The starting design is a 117-residue nanobody that sits against a BolA family transcriptional regulator from an Omnitrophica bacterium, meeting it with CDR2, CDR3 and part of the framework.

Target sequence: MLSKDKIEEILYQSINVDRLVIMDDSAKHTGHAESVKSGGGHFAIHIVSDDFIGKTRVQRHKMIYTVLNDYMGQDIHALAIKAQTMAELEQK

Starting design: QVQLQESGGGLVQPGGSLRLSCAASGSTVKTASVGWYRQAPGKQREPVAISIIIAPPGYAEPVKGRFTISRDNAQNKVYLQMNSLKPEDTAVYYCWLRDYRTGEQSWGQGTQVTVSS

Here is the predicted structure of the unmutated complex.
């Protein structure tokens, strides 16, 4: 089972991360403990890195999917990405 | 322990060119993230060019089309070719490396580039 800690480790290996927040949205409070099958697979990532300079949103998303390619499909069903540079973060 | 040594800075006229060089030891540039940052007087250090192995190089908007980052894996060096230099390119330029195995970032001491008539 892929954890958010493992996703964090993989991203740090390939991208020079300044900030990283990962949310595991697949096991959220559903109100009741209903019988939901697969428990993993929905992650939201906010990643800040100067590795993104000069790159479009699509190119930045491609970098993240490239890093996580071996886990897409079976371990990661849905991935929401916000990828910024430090300068972009500081403007907001 | 990673050590980075820049060279190739100097005084150049507007429109001129310089090639900065960064010799690395203690890590291999072939598999590292590498880049160049610059800091002008009174400004924050800013990224200029970043090269990681999973994507084409990225450049800050003011230098796109004028600057080119490259690696020489055999000599373990990183270069910044700077063409069509402008006075606003005047800054101390720093070589930067992140070792992918350890995640450790390293910086050179910097080399001064001055673009002035």
């Amino acid at each position: 089972m892929l954890s958010k800690d493992k996703i964090e480790e993989i991203l740090y290996q390939s991208i020079n991360v300044d900030r990283l927040v990962i949310m595991d949205d697949s096991a959220k409070h559903t109100g009741h403990a209903e019988s939901v099958k697969s428990g993993g697979g929905h992650f939201a990532i906010h990643i800040v890195s100067d590795d993104f300079i000069g790159k479009t949103r699509v190119q930045r998303h491609k970098m993240i999917y490239t890093v996580l390619n071996d886990y897409m499909g079976q371990d990661i069903h849905a991935l929401a990405i916000k990828a910024q540079t430090m300068a972009e973060l500081e403007q907001k | 322990q990673v050590q980075l040594q820049e060279s190739g800075g100097g005084l150049v006229q507007p429109g001129g060119s310089l090639r900065l060089s960064c010799a690395a030891s203690g890590s291999t540039v072939k598999t590292a993230s590498v880049g160049w940052y610059r800091q002008a007087p009174g400004k924050q250090r800013e990224p200029v060019a970043i090269s990681i192995i999973i994507a084409p190089p990225g450049y800050a908007e003011p230098v796109k089309g004028r600057f080119t980052i490259s690696r020489d894996n055999a000599q373990n060096k990183v270069y910044l070719q700077m063409n069509s230099l402008k006075p606003e390119d005047t800054a101390v330029y720093y070589c930067w490396l992140r070792d992918y195995r350890t995640g450790e970032q390293s910086w050179g001491q910097g080399t001064q580039v001055t673009v002035s008539s």

All structures and outcomes here are computed: a predicted interface score, rather than an experiment, decides each comparison. Numbering is sequential along each chain and follows no antibody scheme.

The nanobody's Tyr37, Pro47, Ile50 and Ile52 cover a patch formed by target Asp50, Asp51 and Ile53. Its Ile52, Ile54 and Ala55 gather around target Met63 on a helix, while its Lys64 and Pro56 meet the target loop at Gly54 and Lys55. In CDR3, Trp96, Arg98 and Gln105 converge on target Asn16. Each mutant is an edited nanobody, made from and compared with the best design so far.

The first mutant combines Gly58→Tyr and Gln105→Lys, and it ranks lower. Gly58 grazes target Ile53 and Lys55, where a ring may not fit, and Gln105 hydrogen-bonds to target Asn16. The mutant has no reliable pose, so its contacts are unknown and either edit could be responsible.

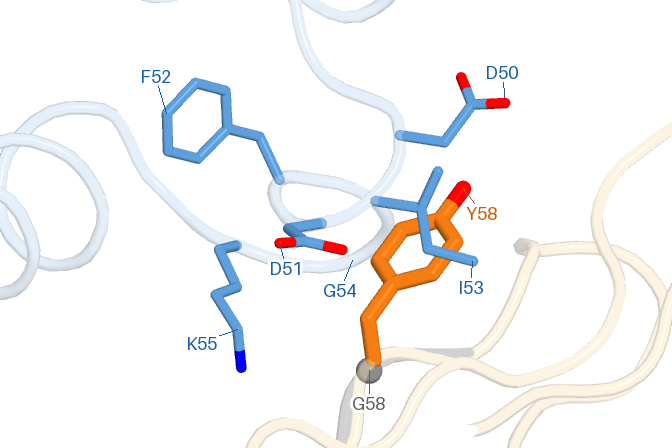
Gly58→Tyr is laid onto the earlier pose beside target Asp50 through Lys55, with the old side chain gray, the new one orange and target residues blue. Throughout, dashed lines are the polar contacts of just the one model drawn; only those that persist from model to model count as bonds in the text.

With Ile54→Asn, Pro56→Ala and Tyr59→Trp, predicted affinity decreases. Ile54 packs against target Met63, Pro56 hydrogen-bonds through its backbone to target Lys55, and Tyr59 brushes target Ile53 and Gly54. The new placement is uncertain, but a polar amide may suit methionine poorly, and losing proline may loosen CDR2.

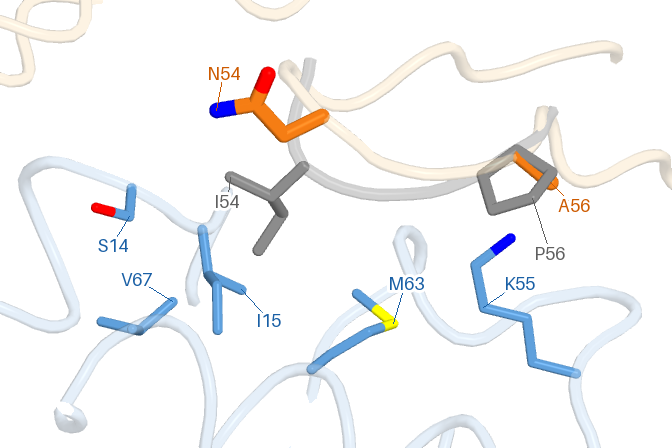
Ile54→Asn and Pro56→Ala are shown with target Ile15, Lys55, Met63 and Val67.

Tyr59→Arg alone gives a poorer predicted binder. The tyrosine touches target Ile53 and Gly54 only lightly, yet no convincing complex emerges with arginine. Its ring may support the nanobody's own structure in a way that a flexible, charged side chain cannot.

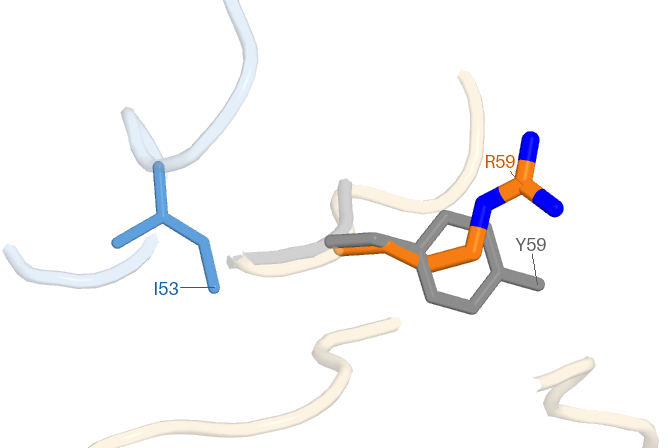
Tyr59→Arg is overlaid on the earlier pose near target Ile53.

Together, Ile52→Leu, Ala55→Glu and Tyr100→Trp are expected to hurt. Ile52 rests on target Asp51 and Met63, Ala55 shares that methionine, and Tyr100 skims target Gln13. A charge beside the nonpolar methionine is one plausible cost, although the mutant cannot be placed well enough to tell.

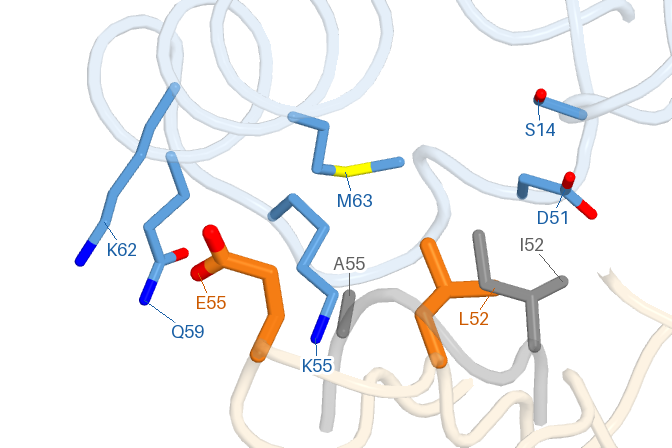
Ile52→Leu and Ala55→Glu appear with target Asp51, Lys55, Lys62 and Met63.

The mutant carrying Ile50→Tyr and Ile54→Tyr is inferior by the score. Ile50 fits against target Asp51 and Ile53, and Ile54 against target Met63. The pose becomes unreliable, perhaps because the larger rings crowd surfaces that already meet.

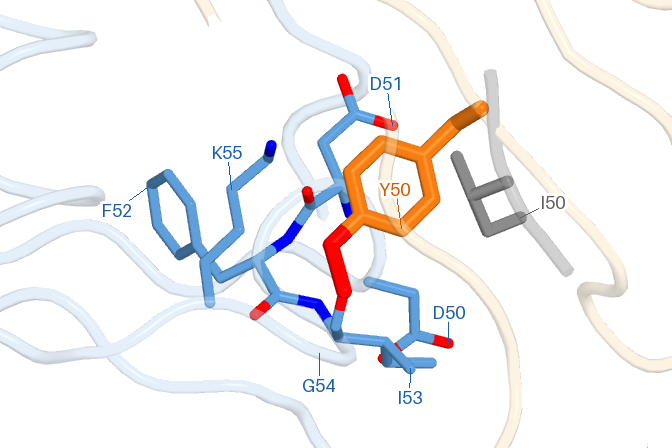
Ile50→Tyr is shown beside target Asp50 through Lys55.

Combining Pro57→Leu, Gly58→Asn and Tyr100→Leu decreases predicted affinity. The old residues make only glancing contacts, the first two with the target loop around Lys55 and the third with target Gln13, and the new contacts are unresolved. Proline restricts a backbone and glycine permits unusual turns, so the cost may lie in the shape of CDR2.

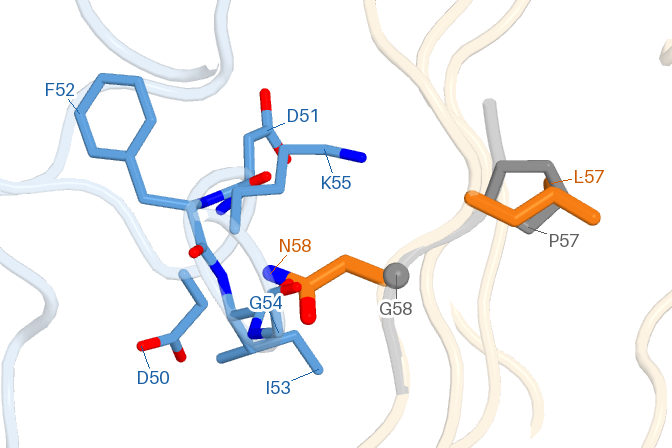
Gly58→Asn and Pro57→Leu are laid onto the earlier pose near target Asp50 through Lys55.

A mutant with Ile50→Phe, Ile54→Val and Gly58→Ala ranks lower. It adds bulk at two positions facing target Ile53 and removes some beside target Met63. No dependable pose results, which suggests that keeping these positions nonpolar is not enough.

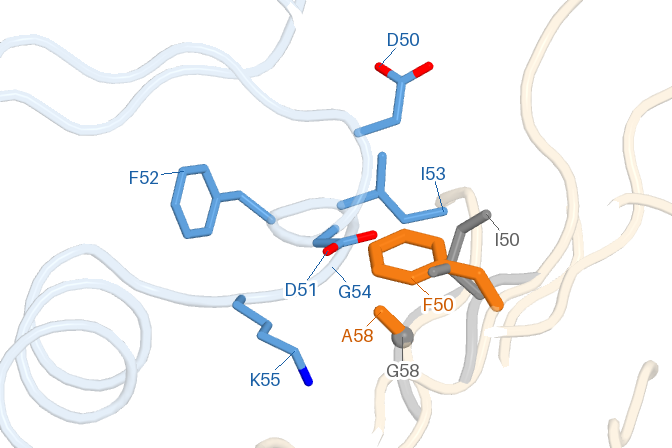
Ile50→Phe and Gly58→Ala are superimposed on the earlier pose beside target Asp50 through Lys55.

Ile54→Val by itself is expected to hurt. Valine keeps the branching and is only one carbon smaller, yet the complex becomes uncertain. Isoleucine may have just the reach and shape needed to pack against target Met63, an idea consistent with the mutants containing asparagine or tyrosine here.

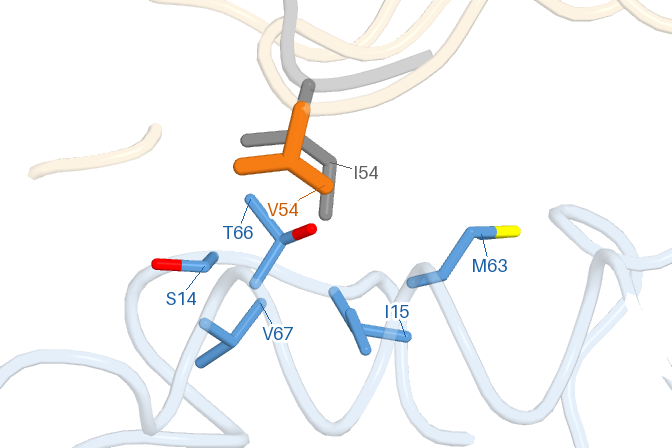
Ile54→Val is shown among target Ser14, Ile15, Met63, Thr66 and Val67.

Pro57→Glu, Glu104→Asp and Gln105→Arg leave predicted affinity about the same. Position 57 still grazes target Lys55, and position 104 has no lasting contact. Arg105 keeps the hydrogen bond to target Asn16 and adds one to the backbone of target Val17, so an extra bond need not bring a net gain. The starting design remains the best design so far.

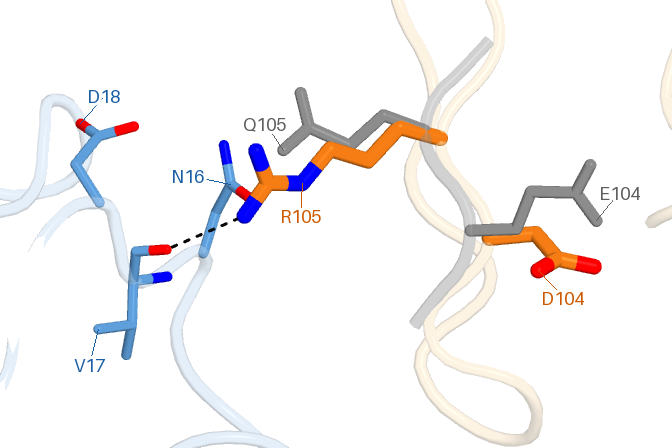
Gln105→Arg and Glu104→Asp appear with target Asn16, Val17 and Asp18.

Ile52→Arg, Tyr59→Pro and Arg98→His make a poorer predicted binder. Arg98 hydrogen-bonds to target Asn16 and the backbone of target Tyr12, a span that histidine is probably too short to cover. The other edits may disturb packing at target Met63 and the backbone of CDR2, but without a trustworthy pose these remain guesses.

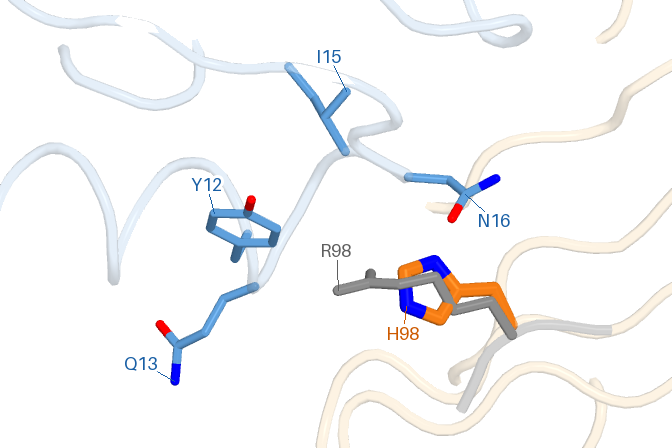
Arg98→His is laid onto the earlier pose near target Tyr12, Gln13, Ile15 and Asn16.

With Lys30→Ser and Arg101→Ser, the nanobody ranks far higher. Neither position touches the target consistently, before or after. Elsewhere, nanobody Ile50 trades packing against target Asp51 for target Asp50, which hardly explains so large a gain. Removing long, charged side chains may help CDR1 and CDR3 settle. Both edits are carried forward.

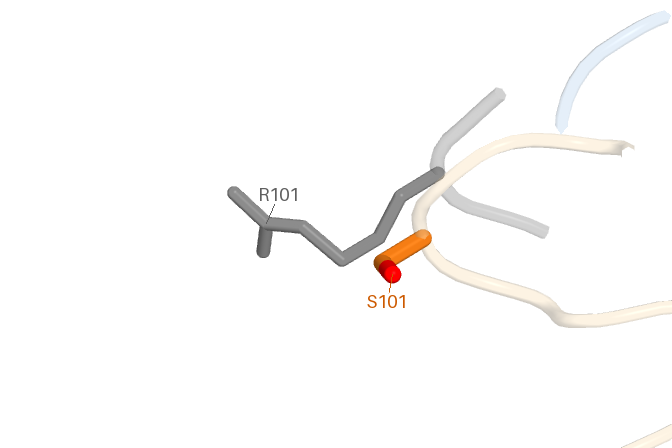
Arg101→Ser is shown with no target residue close enough to draw.

Adding Thr28→Ser, Asp99→Ser and Gly103→Leu increases predicted affinity. Positions 28 and 99 remain without stable contacts, but Leu103 now lies against target Gln13, where glycine offered no side chain. That packing may contribute, though it is not tested alone. The gain comes despite nanobody Ile52, Ile54 and Arg98 losing contacts with target Met63, Thr66 and the Gln13 backbone, respectively. All three edits are kept.

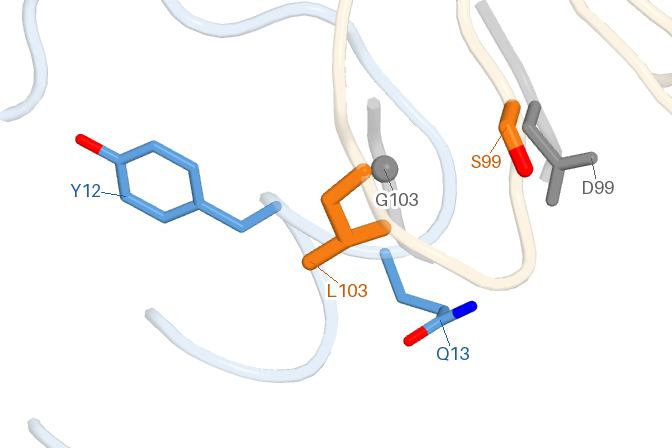
Gly103→Leu and Asp99→Ser appear with target Tyr12 and Gln13.

The combination of Ile50→Leu, Trp96→Phe and Arg98→Leu is far inferior by the score. Ile50 packs against target Asp50 and Ile53, while Trp96 and Arg98 both press on target Asn16. A leucine side chain cannot replace arginine's hydrogen bonds, and disturbing both patches may explain why no clear pose survives.

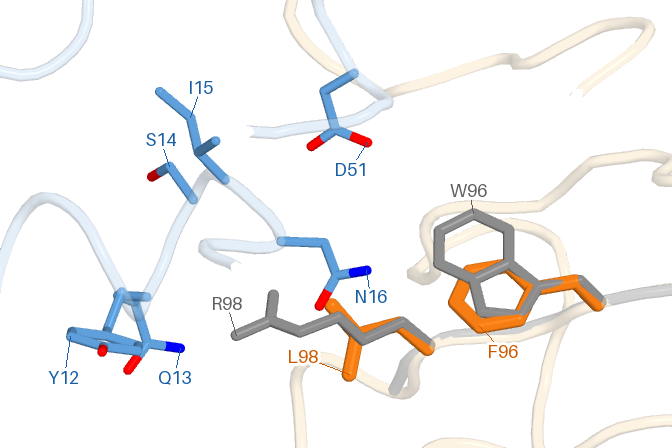
Arg98→Leu and Trp96→Phe are overlaid on the earlier pose with target Tyr12 through Asn16 and Asp51.

The single edit Ile53→Lys in the nanobody is expected to help. Neither side chain holds a contact with the target, but neighboring Ile54 gains packing against target Ile15 and Thr66. Lysine may be more comfortable in solvent and let CDR2 seat that neighbor better. This mutant becomes the best design so far.

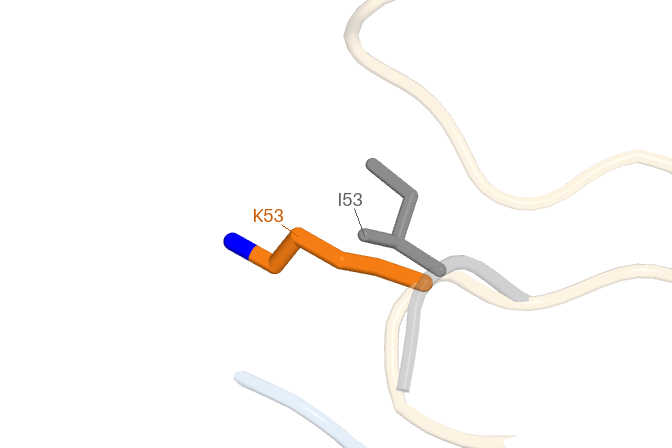
Nanobody Ile53→Lys is shown with no target residue near enough to include.

After Arg98→Ser, predicted affinity decreases sharply. Arginine packs against target Asn16 and hydrogen-bonds to both it and the target Tyr12 backbone, whereas the serine mutant has no settled placement. This edit isolates position 98 and suggests that it needs a long hydrogen-bond donor.

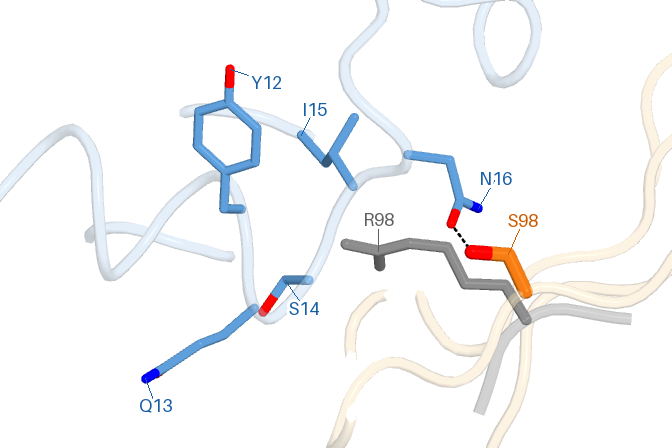
Arg98→Ser is shown beside target Tyr12 through Asn16.

Ile52→Val, Pro56→Leu and Leu103→Tyr yield a far poorer predicted binder. Val52 still meets target Asp51, and Leu56 keeps the backbone bond to target Lys55. Tyr103 packs against target Tyr12, Asn16 and Val17 and hydrogen-bonds to the target backbone at Tyr12, Ile15 and Val17. However, the pose shifts. Nanobody Ser33 gains bonds to target Asn16 and Asp51, and the backbone of its Arg98 bonds to that asparagine, but its Tyr37, Pro47 and Ile50 all leave target Asp50. The new contacts apparently fail to make up for those lost.

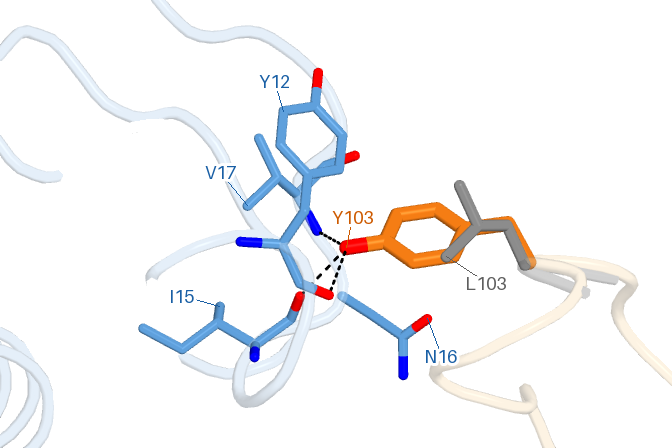
Leu103→Tyr is shown with target Tyr12, Ile15, Asn16 and Val17, the old binder laid onto the new pose.

The best design overall carries Thr28→Ser, Lys30→Ser, Ile53→Lys, Asp99→Ser, Arg101→Ser and Gly103→Leu. It ranks far higher than the start, and its interface is predicted with confidence.

Final design: QVQLQESGGGLVQPGGSLRLSCAASGSSVSTASVGWYRQAPGKQREPVAISIKIAPPGYAEPVKGRFTISRDNAQNKVYLQMNSLKPEDTAVYYCWLRSYSTLEQSWGQGTQVTVSS

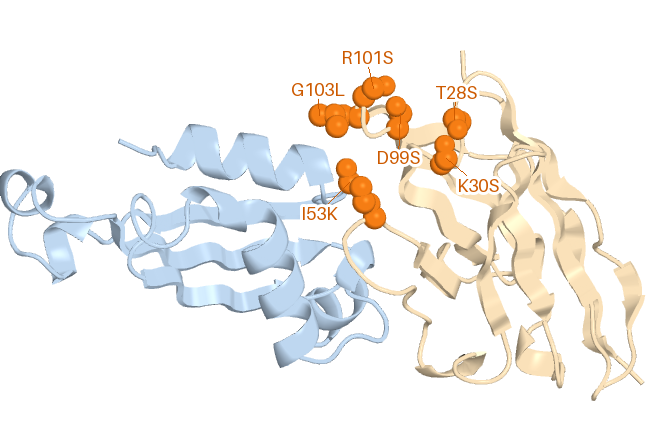
The whole final complex shows the target in pale blue and the nanobody in pale orange, with side chains that differ from the start as orange spheres.

Against this target, the predictions favor a binder that surrounds target Asn16 with the broad ring of Trp96, a hydrogen-bonding side chain at 105 and, most clearly, the long Arg98, with Leu103 nearby on target Gln13. They favor branched nonpolar side chains in CDR2: Ile54 against target Ile15, Met63 and Thr66, with small Ala55 beside it, and Ile50 and Ile52 over the patch around target Asp51. The binder's Tyr37 and Pro47 hold target Asp50, while its Pro56, Tyr59 and Lys64 hydrogen-bond to the target loop at Gly54 and Lys55.

Outside those contacts, the predictions favor lysine at binder position 53 and the pair of serines at 30 and 101. They disfavor shortening the binder's Ile54 or Arg98, replacing its Tyr59 with arginine, and gaining contacts at the expense of target Asp50. Larger side chains at binder positions 50 and 58 also look unfavorable, though that evidence comes only from combined edits.